Side-chain replacements in a nanobody directed at a bacterial sulfurtransferase

A surface that mixes aromatic rings with acidic side chains poses a double problem: a binder must cover the rings without leaving nearby charges deprived of water or partners. The site examined here, on a bacterial rhodanese-related sulfurtransferase, presented such a mixture across its strands and adjoining loops. All structures and binding outcomes described below were computed rather than measured.

The target sequence was: MDILIWLENWFLQNCDNDWEHSYGLRIATLDNPGWSVEISLNETNLEEKEYPKTIIERSNNDWIHCFVEENTFKGYGGPNNLREILEIFKNWASIHA

The starting nanobody was: DVQLVESGGGLVQPGGSLRLSCAASGFTSEDYAEGWFRQAPGKEREFIGSILVIVSRPFYAVSEKGRFTISRDNSKNTLYLQMNSLRPEDTAVYYCAAGDPTTLRTEADYWGQGTLVTVSS

Computed backbone of the complex, before any changes:
């Protein structure tokens, strides 16, 4: 399944006419350059689930750091690492599905 | 409240080295970036580099060809700028700054007072 379609479906699964008004996800660029991905876990089945920190360093522009803090999945990476960050989230979410 | 305090500036001869420090306090999370800027007399403020604090990852925008190194000691909440092979054109007031990692280079939220570095014989 395409990662964007998977993410859309995951988002829709958490929509209950309340959650999507208070929480959600945010994808933004870092000015260094790279990507910041923040996905709220509040009131999802991932709330309070443990996530072992992920650190991958391959080169200056190919790197990923993912962790959970304040009930939020946080992924940071290089300019070409957005898909990989989202796939890391998908794999973790799928374990707890 | 957030405070950033620079130190380590001074007079140094060309070819010399200097390490600047920026002590940070008052932050309640690691979800921010810290950076170094400089402003030479009569010039616009110039971004040197930054560090994404939560992952301790430096980034450099200045074409100093590896003369400058940014590091952080998380146990002391202190950002460092190691400057080697200094030249007269490196003379400037050096600032540390902190803010949102998506906009730090253009829109830092907090600034230190600055520390003067003079490179002269």
């Amino acid at each position: 399944m395409d990662i964007l379609i998977w993410l859309e479906n995951w988002f829709l699964q958490n929509c209950d006419n309340d959650w999507e008004h208070s929480y959600g996800l945010r994808i933004a660029t870092l000015d260094n350059p790279g990507w910041s991905v923040e996905i709220s876990l509040n009131e999802t089945n991932l709330e309070e689930k443990e996530y072992p920190k992920t650190i991958i360093e391959r080169s200056n522009n190919d790197w990923i750091h993912c962790f959970v803090e304040e009930n939020t999945f946080k992924g940071y990476g290089g300019p070409n690492n957005l898909r990989e960050i989202l796939e890391i989230f998908k794999n973790w979410a799928s374990i707890h599905a | 409240d957030v405070q950033l305090v620079e130190s380590g500036g001074g007079l140094v001869q060309p070819g010399g080295s200097l390490r600047l420090s920026c002590a940070a306090s008052g932050f309640t999370s690691e979800d921010y970036a810290e950076g170094w800027f400089r402003q030479a007399p009569g010039k616009e403020r110039e971004f040197i580099g930054s560090i994404l604090v939560i992952v301790s990852r430096p980034f450099y925008a200045v074409s100093e060809k590896g003369r400058f190194t940014i590091s952080r000691d998380n146990s002391k909440n202190t950002l460092y700028l190691q400057m080697n092979s200094l030249r007269p054109e490196d003379t400037a007031v050096y600032y540390c700054a902190a803010g949102d990692p998506t906009t730090l280079r253009t829109e830092a939220d907090y600034w230190g007072q600055g520390t003067l570095v003079t490179v002269s014989s």

Residues were numbered sequentially along each chain, without an antibody numbering scheme. Each mutant was made from, and compared with, the best design so far, called the template.

The first replacement, S50L, removed a CDR2 serine that hydrogen-bonded to target Asn32. It was computed to be unfavorable, and the nanobody could not be placed with confidence. Leucine has no hydroxyl and is bulkier, either of which may have mattered.

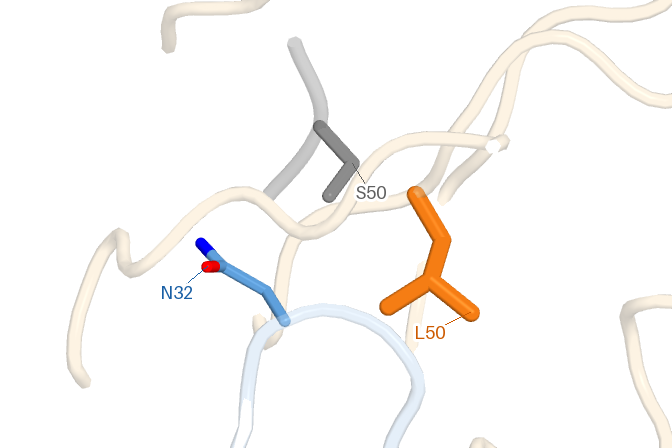
S50L is shown beside target Asn32, with the old side chain gray, the new one orange and target residues blue. Dashes in these pictures mark polar contacts in a single prediction; only those that persist from model to model count as bonds in the text.

R57Q replaced a CDR2 arginine that formed a salt bridge with target Glu57, hydrogen-bonded to the backbone of target Asn60 and lay against target Trp63. This too was computed to be unfavorable. No reliable pose emerged, plausibly because a shorter, neutral side chain cannot sustain the ion pair.

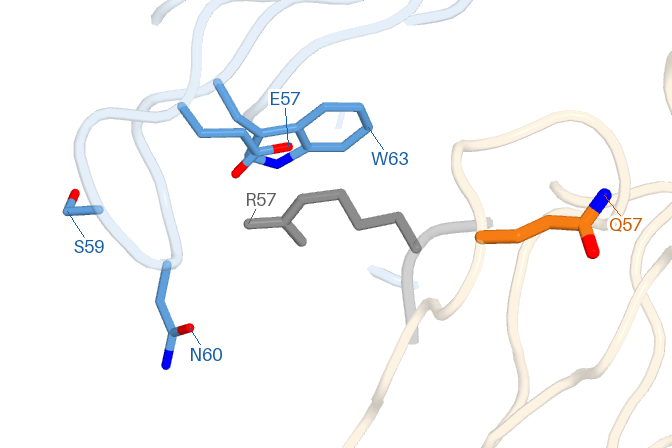
R57Q is overlaid on the template's pose, with target Glu57, Ser59, Asn60 and Trp63.

In CDR1, D31M removed an aspartate that paired with target Lys74 but sat near the like charge of target Glu38. The effect was computed to be neutral, and the template was retained. In a shifted pose, methionine met target His65, Phe67 and Tyr76. Binder Ser29 and Glu30 gained contacts while binder Ile54 and Val55 lost some, so gains and losses may have cancelled.

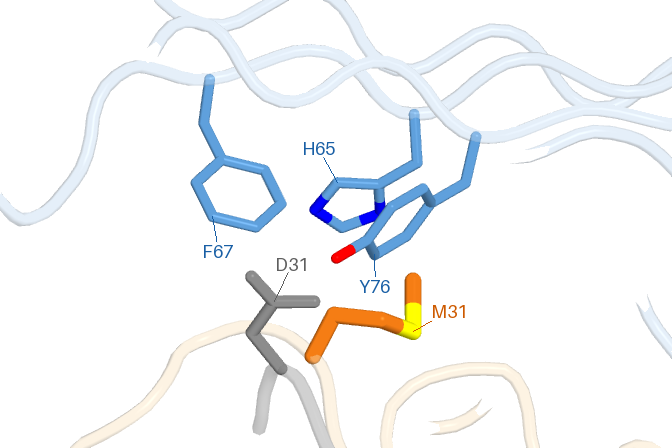
D31M appears with target His65, Phe67 and Tyr76, the old binder overlaid on the new pose.

R105D reversed the charge of a CDR3 arginine that rested against target Asp31 and bonded to it through the main chain. The mutant was computed to be unfavorable and lacked a dependable pose. Repulsion between the aspartates was a likely cause.

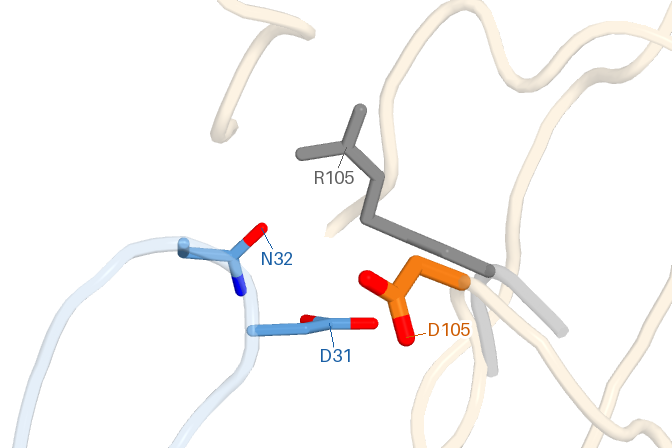
R105D is shown with target Asp31 and Asn32.

S50Y and R57V together altered the binder's partners for target Asn32 and Glu57. The pair was computed to be unfavorable, with placement uncertain, in keeping with the earlier single replacements at both positions.

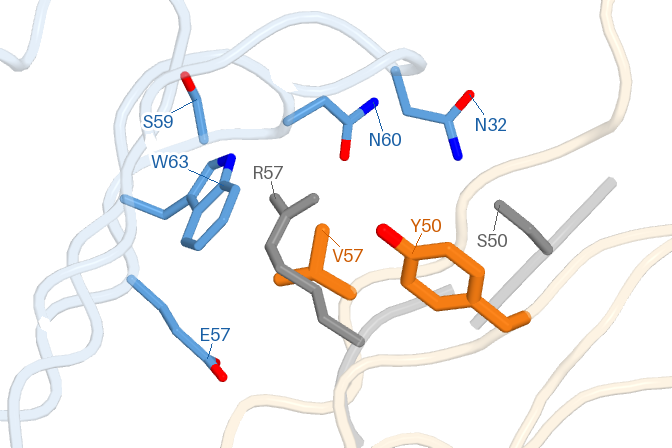
S50Y and R57V are shown with target Asn32, Glu57 and Trp63.

Another mutant combined D31I, R57T, T103S and L104G. The first two original residues formed salt bridges with target Lys74 and Glu57, while binder Thr103 grazed target Asp31 and the binder's Leu104 backbone bonded to it. The set was computed to be unfavorable and gave no trustworthy pose. Losing the arginine could have sufficed, although no replacement was isolated.

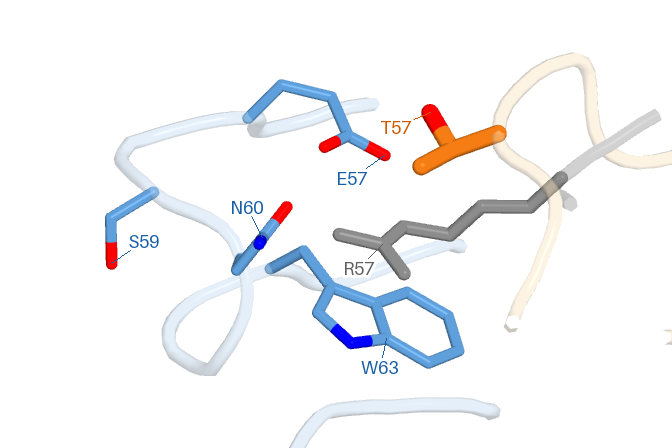
R57T is overlaid on the template's pose near target Glu57 and Trp63.

V55I enlarged a CDR2 valine that touched target His65 and Phe67. It was computed to be favorable, and this mutant became the template. Isoleucine kept both contacts and also reached target Trp63 and Tyr76, suggesting that its extra carbon filled space among the rings.

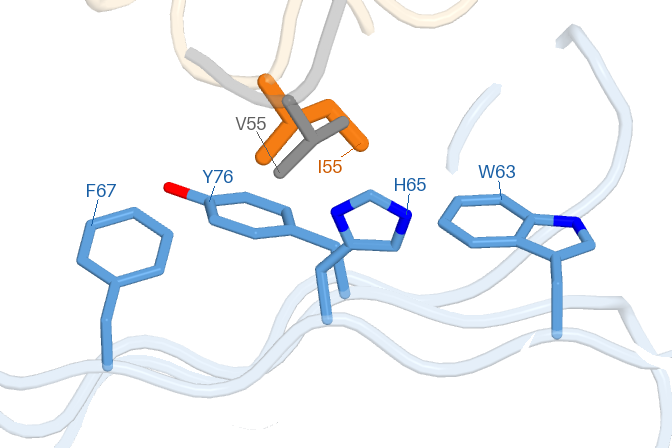
V55I is shown among target Trp63, His65, Phe67 and Tyr76.

At the adjacent position, I54Y replaced an isoleucine lying against target Phe67 and Tyr76. The change was computed to be unfavorable. Tyrosine touched target Phe67 and Glu69 instead, binder Leu52 lost target Tyr76, and binder Pro101 lost a backbone hydrogen bond to target Asp31. The larger ring probably disturbed the surrounding fit.

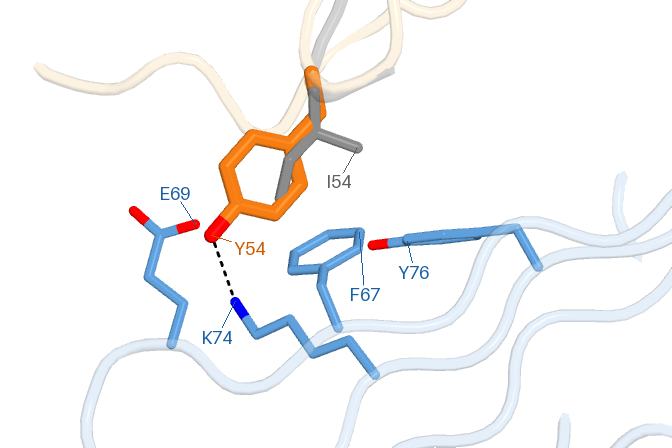
I54Y is shown with target Phe67, Glu69, Lys74 and Tyr76.

S56D and L104F changed a CDR2 serine without lasting target contact and the CDR3 leucine whose backbone bonded to target Asp31. Computed to be favorable, both entered the template. Binder Asp56 made no consistent contact and binder Phe104 kept the same bond, so the contacts did not explain the gain.

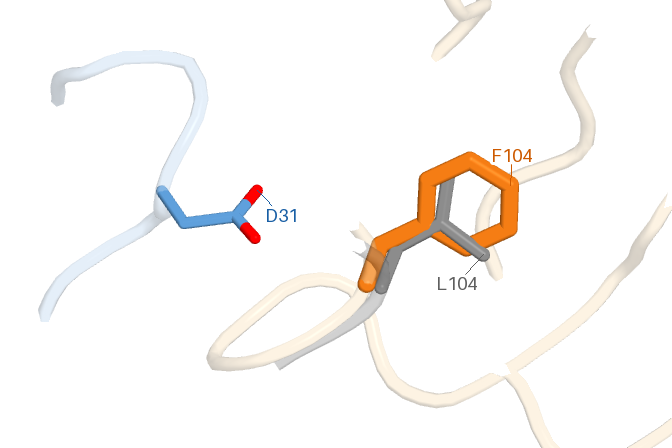
L104F is shown beside target Asp31.

F59Q removed a CDR2 ring that rested on target Asn32 and Trp63. It was computed to be strongly unfavorable, and no convincing complex was obtained. Flexible, polar glutamine presumably could not supply the same flat packing surface.

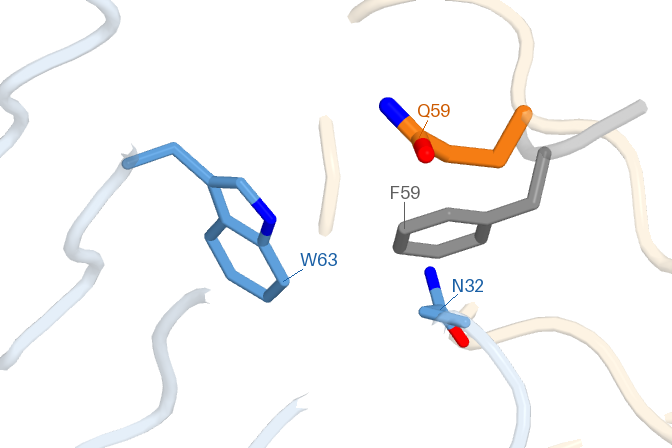
F59Q is shown with target Asn32 and Trp63.

Y32R and A33E in CDR1 were combined with D100S and T102H in CDR3. Of the original residues, only the threonine made steady contact, against target Thr29. The combination was computed to be favorable, and all four were carried forward. Binder His102 hydrogen-bonded to the backbone of target Thr29, and binder Glu33 to target Asn32, despite lying near target Asp31. These bonds may have outweighed the repulsion, but individual contributions could not be separated.

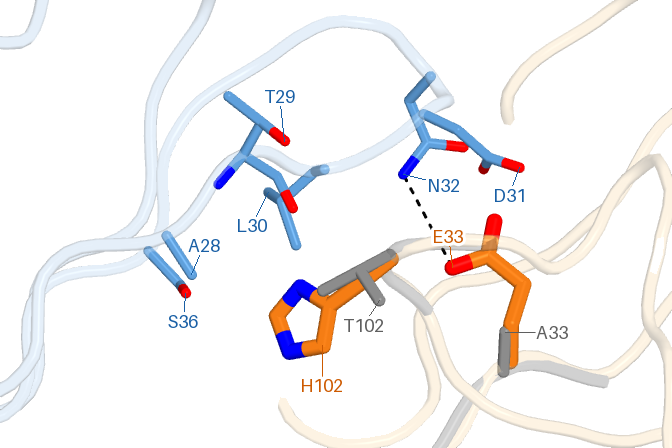
T102H and A33E are shown with target Thr29, Asp31 and Asn32.

R105S replaced the arginine that now bonded to the backbone of target Asn32 as well as to target Asp31. The result was computed to be unfavorable. Serine kept the main-chain bond to target Asp31 and added another hydrogen bond to it, which apparently did not compensate for the lost charge or length.

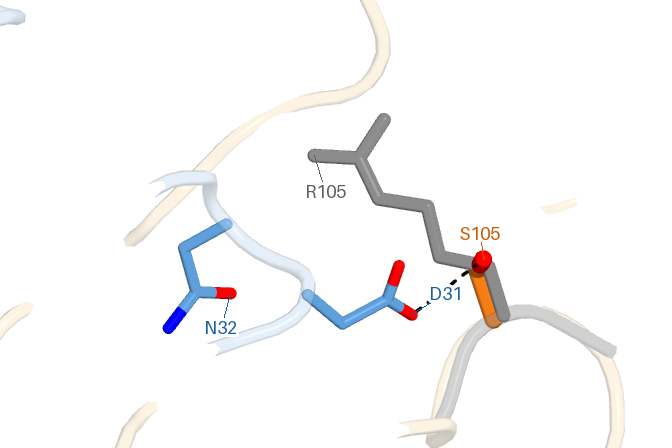
R105S is shown with target Asp31 and Asn32.

R57P put proline in place of the arginine that still engaged target Glu57 and Trp63. It was computed to be strongly unfavorable, leaving the pose unresolved. Besides removing the charge, proline may have distorted the CDR2 backbone.

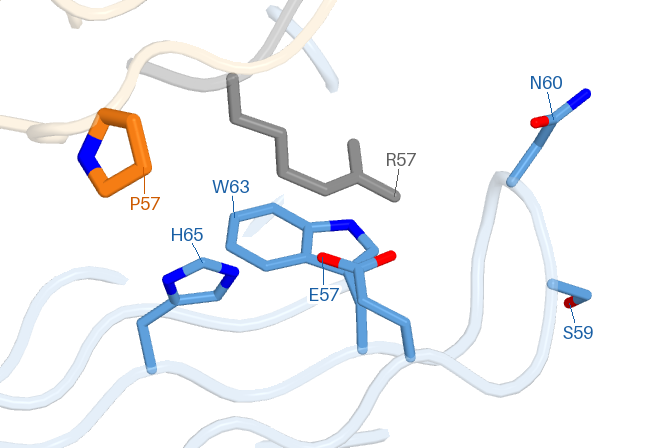
R57P is overlaid on the template's pose near target Glu57, Trp63 and His65.

D31E lengthened the binder aspartate near target Glu38. The change was computed to be neutral and was not kept. Glutamate formed a salt bridge with target Lys74 and a hydrogen bond with target Tyr76 but remained near target Glu38. The cost of ordering and desolvating it may have offset the new bonds.

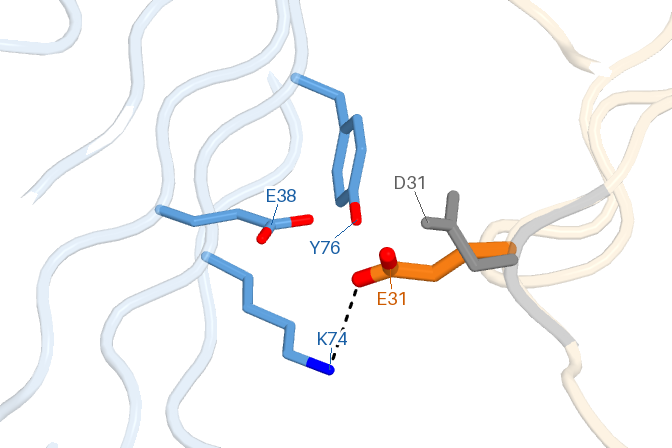
D31E is shown with target Glu38, Lys74 and Tyr76.

R57E, P101K, F104N and R105K altered the partner of target Glu57 and three CDR3 residues whose backbones bonded to target Asp31, the proline also touching target Leu30. Together they were computed to be strongly unfavorable, with no credible pose. Setting one glutamate against another was a plausible contributor.

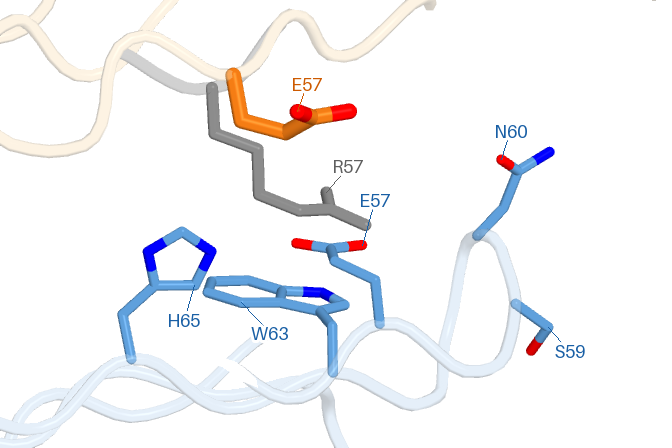
R57E is overlaid on the template's pose near target Glu57, Asn60 and Trp63.

S50G and R57D replaced a serine that now only brushed target Asn32 and the arginine paired with target Glu57. This mutant was also computed to be strongly unfavorable and could not be positioned reliably. Charge reversal was again suspect, though glycine may have contributed.

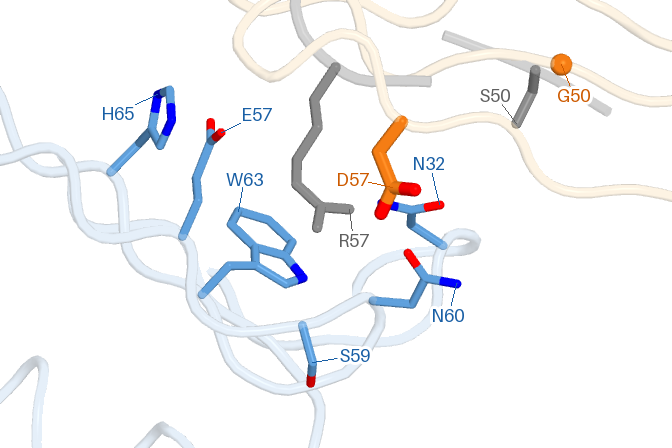
S50G and R57D are shown with target Asn32, Glu57 and Trp63.

R105K alone exchanged the arginine bonded to target Asp31 and Asn32 for lysine. It was computed to be neutral, so the template stood. Lysine kept the main-chain bond and also bonded to the backbone of target Asp31. Set beside the aspartate and serine mutants, this suggested that a long, positive side chain mattered more than the exact hydrogen bonds.

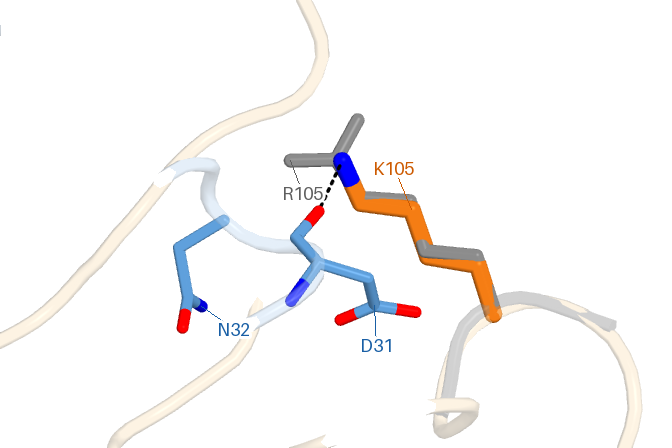
R105K is shown with target Asp31 and Asn32.

D31M, F59Q, P101K and H102W changed, respectively, the binder's neighbors of target Glu38, of Asn32 and Trp63, of Leu30 and Asp31, and of Thr29. The outcome was computed to be strongly unfavorable. Methionine touched target Tyr76, but glutamine kept only target Asn32, and lysine and tryptophan merely skimmed the surface without their predecessors' hydrogen bonds. F59Q, damaging by itself, probably accounted for part of the loss.

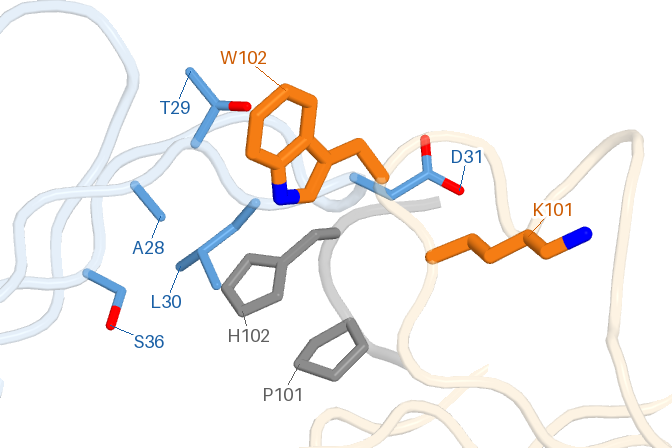
H102W and P101K are shown with target Thr29, Leu30 and Asp31.

I54F, I55L, R57M and P101V replaced both isoleucines on the target's aromatic patch, the arginine at target Glu57 and the proline at target Leu30. The mutant was computed to be strongly unfavorable, and its placement was uncertain. Loss of the salt bridge could not be distinguished from altered packing as the cause.

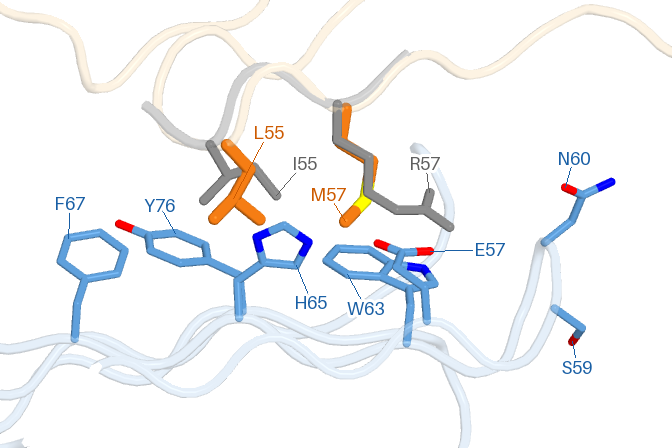
I55L and R57M are overlaid on the template's pose, with target Glu57, Trp63, His65, Phe67 and Tyr76.

The best design thus carried Y32R, A33E, V55I, S56D, D100S, T102H and L104F. It was computed to be far more favorable than the starting nanobody, although its interface was predicted with only moderate confidence.

Its sequence was: DVQLVESGGGLVQPGGSLRLSCAASGFTSEDREEGWFRQAPGKEREFIGSILVIIDRPFYAVSEKGRFTISRDNSKNTLYLQMNSLRPEDTAVYYCAAGSPHTFRTEADYWGQGTLVTVSS

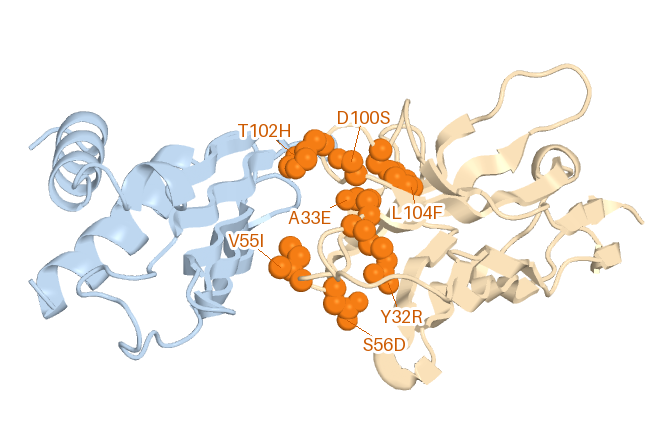
The final complex is shown with the target pale blue, the binder pale orange and side chains that differ from the start as orange spheres.

Overall, the predictions favored a binder that covered the target's aromatic patch with closely fitted nonpolar CDR2 side chains: Leu52, Ile54 and Ile55, with the ring of Phe59 against target Asn32 and Trp63. They also favored long, positive side chains opposite two target acids, namely arginine at binder position 57 for target Glu57, and arginine or lysine at 105 for target Asp31. Along the target stretch from Thr29 to Asn32, the preferred design made backbone hydrogen bonds through binder Pro101, Phe104 and Arg105 and added bonds from binder Glu33 and His102, although these last two were supported only as part of a group. Binder position 31 tolerated methionine or glutamate. The binder changes to avoid, according to the predictions, were leucine at 50, tyrosine at 54, glutamine at 59, a short neutral or acidic residue at 105, and loss of Arg57, which was unfavorable in every mutant that included it.